# Fitting a helical minibinder to a DUF59 protein

A protein surface that mixes small aliphatic side chains with charged groups and exposed backbone poses a chemical problem: a binder must displace water from the nonpolar parts without stranding polar groups. Here that surface belongs to a DUF59 domain-containing protein from Actinomycetota.

Target sequence: MKSRSVLSDRPDPAGSEGQLAGVRGAARERPGRRRGTRRQEHGQLAEVVRALATVDDPEYPGVSIVALGLVEDVRVDAGRVEVDLIPTFSGCPALAFIAADVRRVLGALDGVDDVAVAFVASPAWTPERISPSARRRIAADLGVGVQLGTKPTPCPRCGAPSALREQSLFGPLRCRSVHRCAACGEVVELIR

Starting 64-residue minibinder: QPPLPSPEKLLMRVVEERYEEARRRGEADEEKKREIVEIAEELKEYLMINNPDIIDYVRRYISQ

All structures are generated by a model, and the effects on binding are computed from them rather than measured. Each candidate adds mutations to the current lead, the best binder so far.

## The first helix and target Leu45

What do E17K and R18V do to the starting design?

Computed binding goes down, so the start remains the current lead. Binder Glu17 rests against target Leu45, and binder Arg18 against target His42. The mutations reverse one charge and remove another, but the candidate has no reliable pose to show which matters.

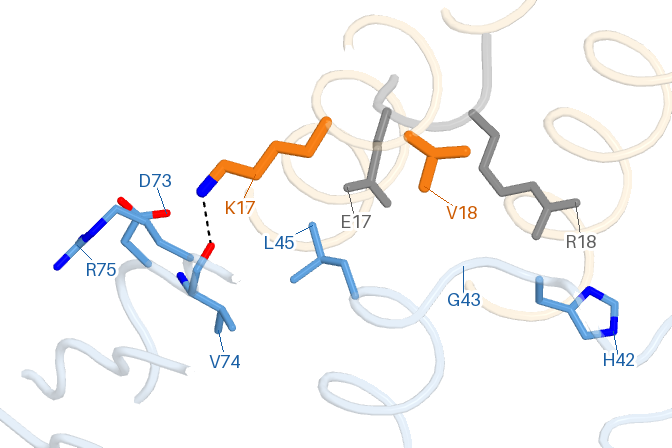
E17K and R18V are shown with target His42 and Leu45, with old side chains gray, new ones orange and target residues blue. Each close-up shows one of several predicted models, with close polar atoms joined by dashes; the text follows the consensus of the predictions, so the two can differ.

## The second helix and the loop beyond it

How does M48E fare?

It gives a far better predicted binder and becomes the current lead. In the binder's loop, Met48 hydrogen-bonds through its backbone to target Ser133, whereas Glu48 only grazes that serine. These contacts do not explain the gain.

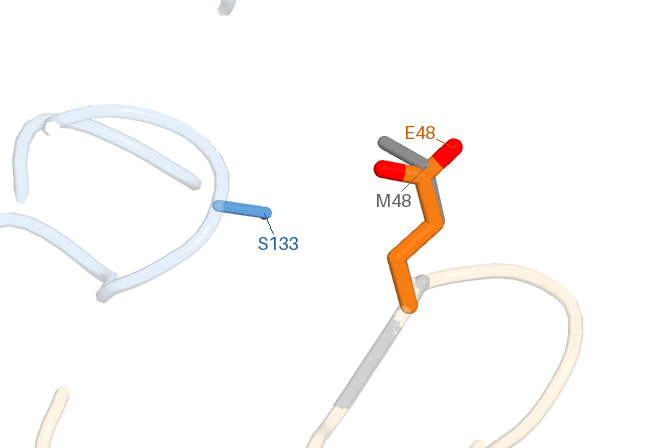
M48E is shown beside target Ser133, with the old binder laid onto the new pose.

Does shortening an acid with E42D matter?

The mutation is predicted to be neutral and is not kept. Binder Glu42 hydrogen-bonds to target His42 in the current lead. Aspartate instead lies against that histidine and forms a salt bridge with target Arg38, plausibly an even trade.

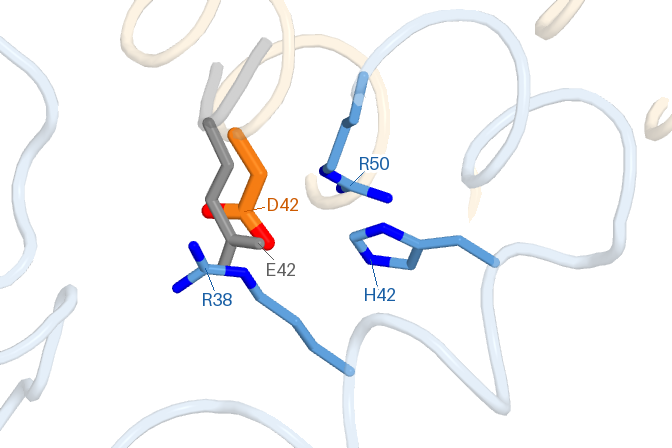
E42D is shown with target Arg38, His42 and Arg50.

What about I39T, a turn earlier in the helix?

Computed binding holds about level, and the lead stands. Binder Ile39 touches target His42, while the smaller, polar threonine finds no lasting partner. That contact appears to contribute little.

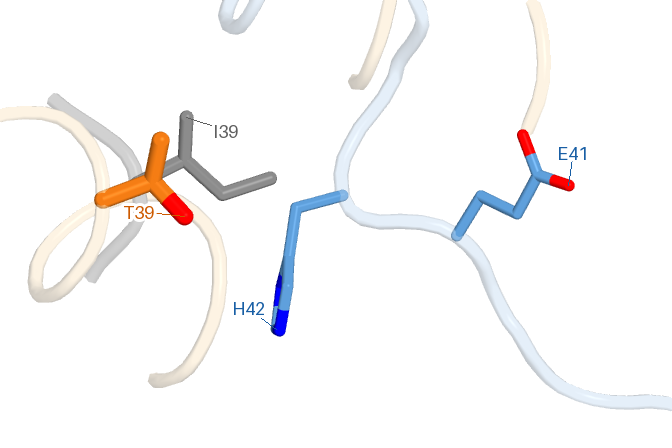
I39T is shown with target Glu41 and His42.

## The aliphatic patch around target Val49

What follows from P7L and V14Y in the first helix?

The candidate is far less likely to bind, by the model, and is dropped. Binder Pro7 meets target Val66, and binder Val14 nestles among target Leu45, Ala46 and Val49. Tyrosine may be too bulky there, but no dependable pose emerges, and losing proline could also matter.

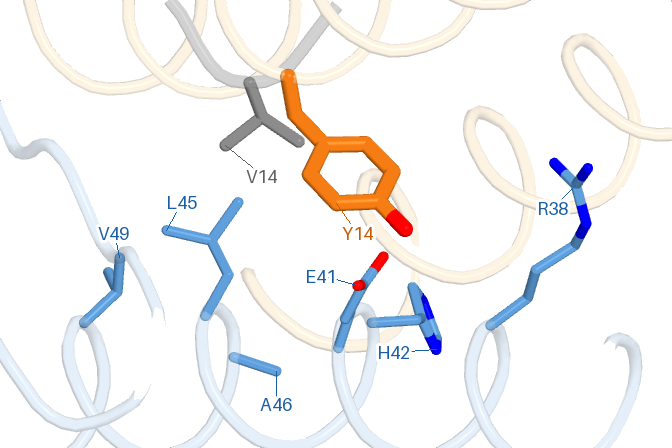
V14Y is shown with target Leu45, Ala46 and Val49.

How do I39V and L47F affect the second helix's fit?

Together they are predicted to diminish binding sharply, and neither is kept. In the lead, binder Ile39 meets target His42 and binder Leu47 meets target Val49; the candidate cannot be placed with confidence. Since position 39 tolerates threonine, suspicion falls on the larger, rigid ring at 47.

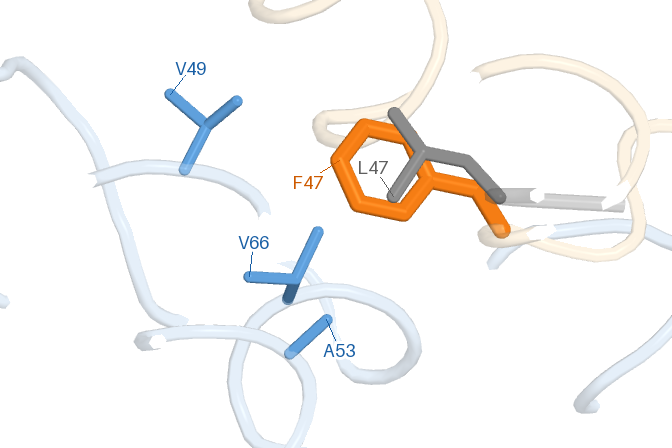
L47F is shown with target Val49, Ala53 and Val66.

What happens with L10Q and V14F?

This is a far poorer predicted binder, with no trustworthy pose, so the lead stays. Binder Leu10 sits among target Val49, Val66, Val71 and Val74, where a glutamine amide would probably lack hydrogen-bond partners. Phenylalanine could also crowd target Leu45, Ala46 and Val49, which surround binder Val14. Either mutation could be responsible.

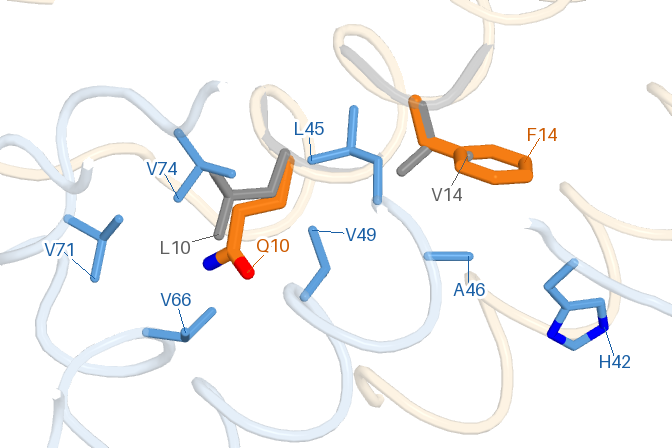
L10Q and V14F are laid onto the earlier design's pose beside target Leu45, Val49, Val66 and Val71.

## The rim around target Ser131 and Ser133

What is the effect of pairing Y46L with N50D?

Computed binding goes up, and both mutations enter the current lead. Binder Leu46 gives up tyrosine's hydrogen bond to the backbone of target Arg50 but lies against target Arg50 and Ala53. Binder Asn50 only skims the rim, whereas Asp50 settles against target Pro132, hydrogen-bonds to the backbone and side chain of target Ser133, and forms a salt bridge with target Arg136.

A carboxylate suits these donors, though neither mutation is tested alone. The pose also shifts: binder Leu47 reaches target Val66, the backbone of binder Glu48 bonds to target Ser131, and binder Leu43 draws back from target Arg50.

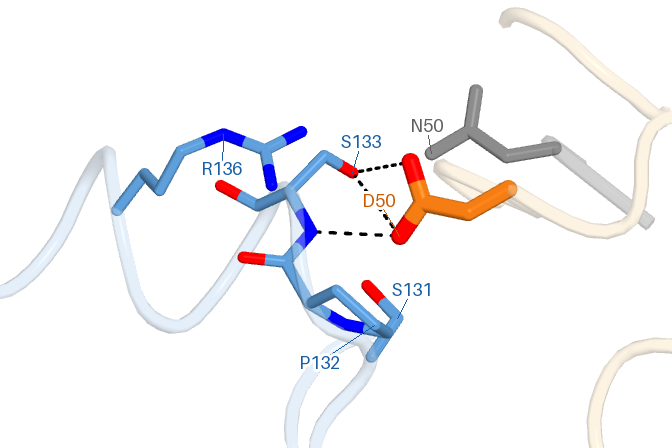
N50D is shown with target Pro132, Ser133 and Arg136.

How do P5I and S6P fare where the first helix begins?

The pair is predicted to boost binding and is carried forward. Binder Ile5 leans on target Ser131, where Pro5 has no stable contact. Binder Pro6 trades serine's hydrogen bond to the backbone of target Val71 for contact with target Gly69 and Arg129. Proline is well tolerated at the start of a helix, and the added packing may outweigh the salt bridge between binder Lys9 and target Glu72, lost as the pose moves.

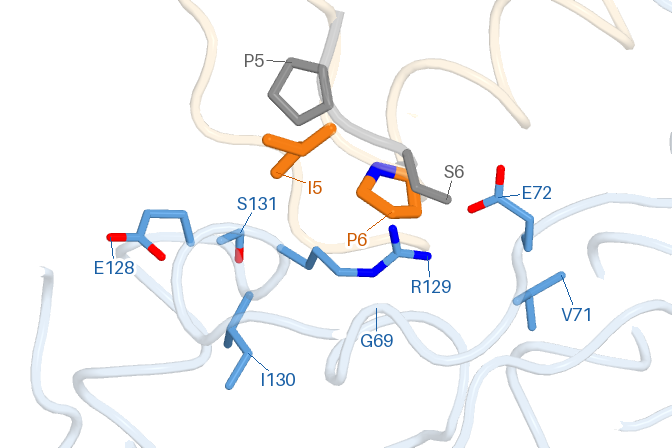
P5I and S6P are shown with target Gly69, Val71, Arg129 and Ser131.

What does I5E then do?

It is predicted to be deleterious, so isoleucine stays. Glutamate does not maintain the contact with target Ser131, and in the shifted pose binder Pro6 leaves target Gly69. This single mutation suggests that nonpolar packing at position 5 is useful.

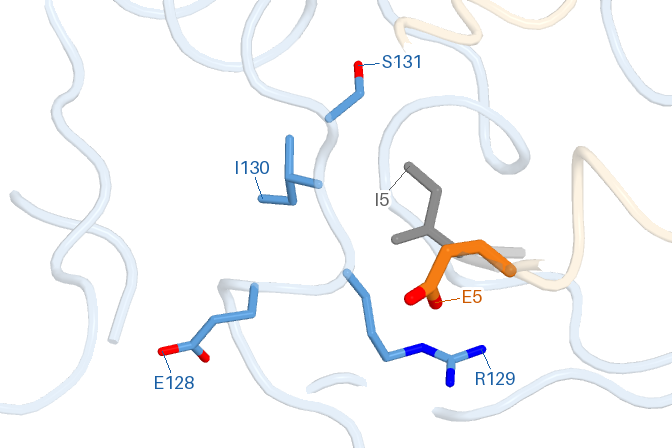
I5E is shown with target Glu128, Arg129, Ile130 and Ser131.

## Along the face of the first helix

How does the design respond to L10Y?

Computed binding falls steeply, and leucine is retained. Binder Leu10 fits against target Val49, Val66 and Val71. Tyrosine, in a different pose, lies against target Asp73 and hydrogen-bonds to the backbone of target Val74. The valine cluster seems unable to house the ring, and the new bond does not appear to compensate.

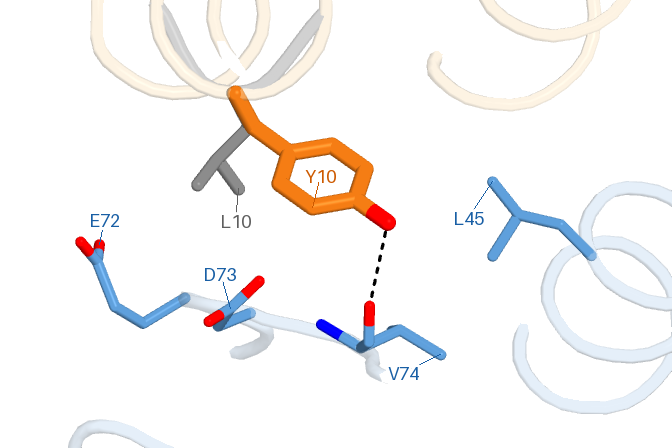
L10Y is shown with target Asp73 and Val74, with the old binder laid onto the new pose.

What comes of E17F with R24I?

The result is a much poorer predicted binder, which is set aside. Binder position 17 touches target Leu45 as either residue, and position 24 has no steady partner before or after. The pose shifts, but the contacts leave the loss unexplained.

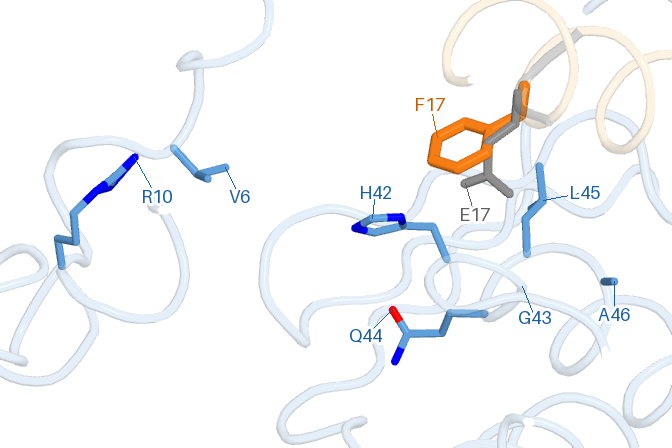
E17F is shown with target His42, Leu45 and Ala46.

And R18N with E21D?

Computed binding is about unchanged, as is the choice of lead. Binder Arg18 lies along target Glu41 and His42 and bonds to the former's backbone. After a shift in pose, asparagine bonds to the backbone of target His42 instead, perhaps an adequate substitute. Binder position 21 makes no persistent contact either way.

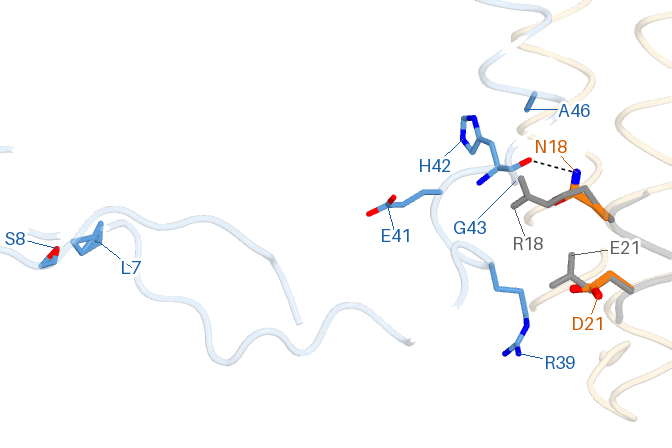
R18N and E21D are shown with target Glu41, His42 and Gly43.

## Across the patch and its rim

What do E16R and D50E change?

They are predicted to be neutral together and are not adopted. Binder position 16 stays free of steady contacts. Binder Glu50 exchanges aspartate's hold on target Pro132 and Ser133 for a salt bridge with target Arg136, which the current lead's pose lacks. Meanwhile binder Glu48 swaps its backbone bond to target Ser133 for a side-chain one, and binder Leu47 leaves target Val66. Gains and losses may cancel.

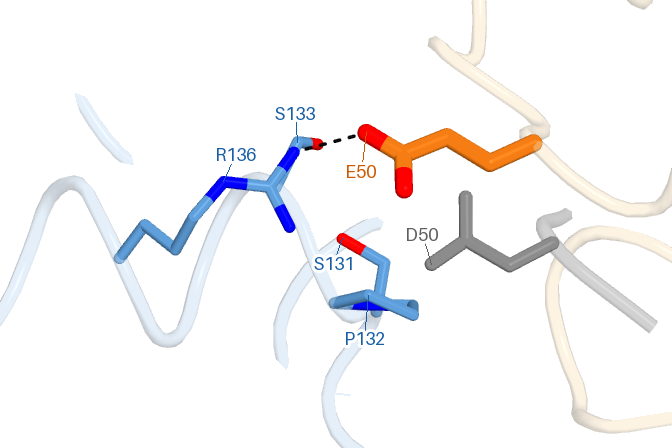
D50E is shown with target Pro132, Ser133 and Arg136.

How do L10I and D50N, which both preserve size, compare with the lead?

By the model, this candidate is far less likely to bind, and it is discarded. Binder Ile10, branched nearer the backbone, only brushes the aliphatic patch. Binder Asn50 still touches target Pro132 but loses the hydrogen bonds to target Ser133. The shifted pose also parts binder Ile5 from target Ser131 and breaks the backbone bond from binder Glu48 to target Ser133. Shape, charge or both may account for the drop.

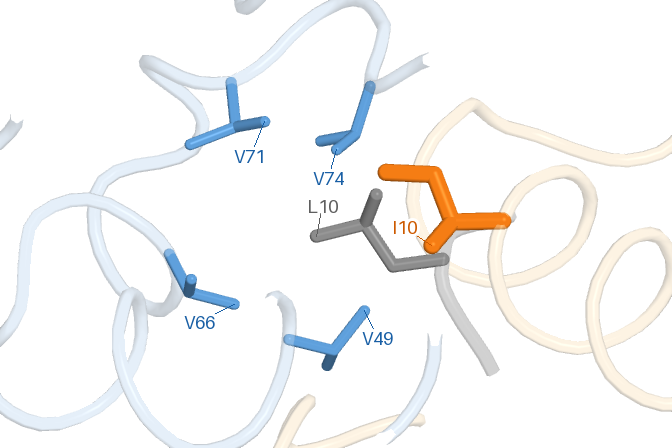
L10I is shown with target Val49, Val66, Val71 and Val74.

What does reversing a charge with E42K do?

Computed binding stays about the same, and glutamate remains. Binder Glu42 forms a salt bridge with target Arg50, while lysine finds no partner, and the altered pose brings binder Arg18 near that same positive residue. The bridge seems dispensable, as is common for ion pairs exposed to water.

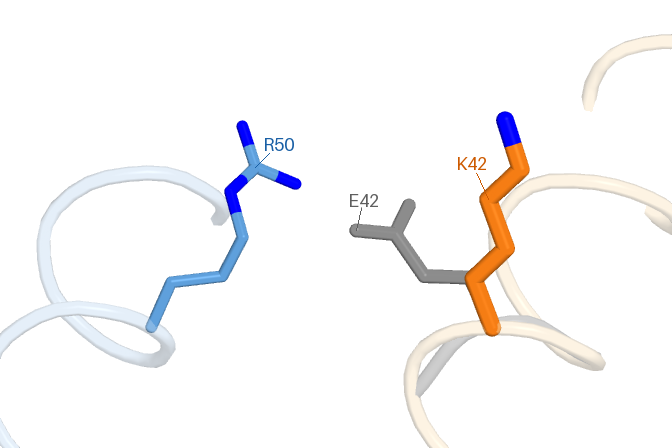
E42K is shown with target Arg50.

What results from I5N with L43I?

The pair is predicted to diminish binding and is not kept. Binder Ile43 sits more firmly on target Val49 than leucine does, but binder Asn5 loses target Ser131. As the pose moves, binder Pro6 leaves target Gly69 and Arg129, and binder Leu10 leaves target Val66. The resemblance to I5E implicates position 5 without clearing L43I.

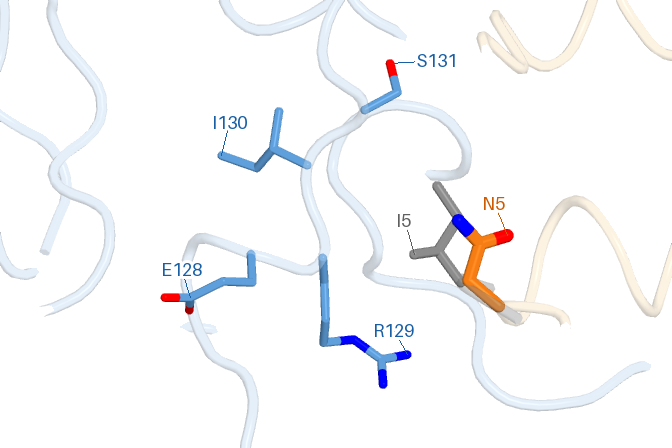
I5N is shown with target Arg129, Ile130 and Ser131.

## The whole interface

The best design carries P5I, S6P, Y46L, M48E and N50D. It is a far better predicted binder than the start, with a confidently modelled interface.

Final sequence: QPPLIPPEKLLMRVVEERYEEARRRGEADEEKKREIVEIAEELKELLEIDNPDIIDYVRRYISQ

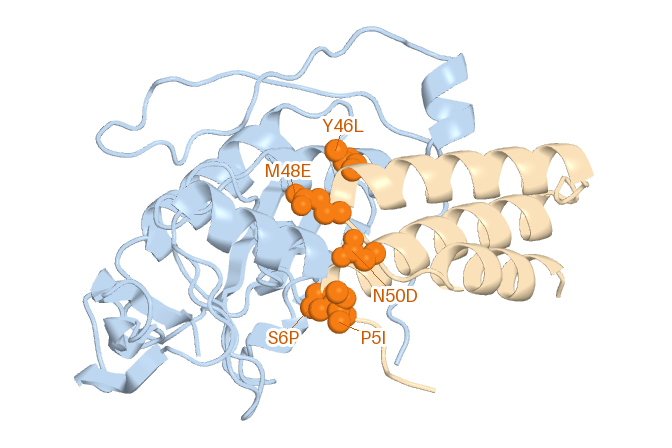
The final complex shows the target in pale blue, the binder in pale orange and the side chains that differ from the start as orange spheres.

The predictions favor a closely fitted aliphatic center: binder Leu10 against target Val49, Val66 and Val71, flanked by binder Pro7, Val14 and Leu47. Aromatic rings at 10, 14, 17 and 47 are best avoided, although only L10Y is tested alone. Binder Arg13 pairs with target Asp73 in both the starting and final designs, but its importance is untested.

At the rim, the predictions favor nonpolar Ile5 over glutamate or asparagine, alongside Pro6, and acids at binder positions 48 and 50, the latter introduced with Leu46. In the final model both acidic residues hydrogen-bond to target Ser133, and binder Glu48 forms a salt bridge with target Arg137, a possible reason for its benefit. Binder positions 39 and 42 tolerate the changes tried, so the predicted priorities are a snug aliphatic center, nonpolar packing beside target Ser131 and acidic side chains near target Ser133.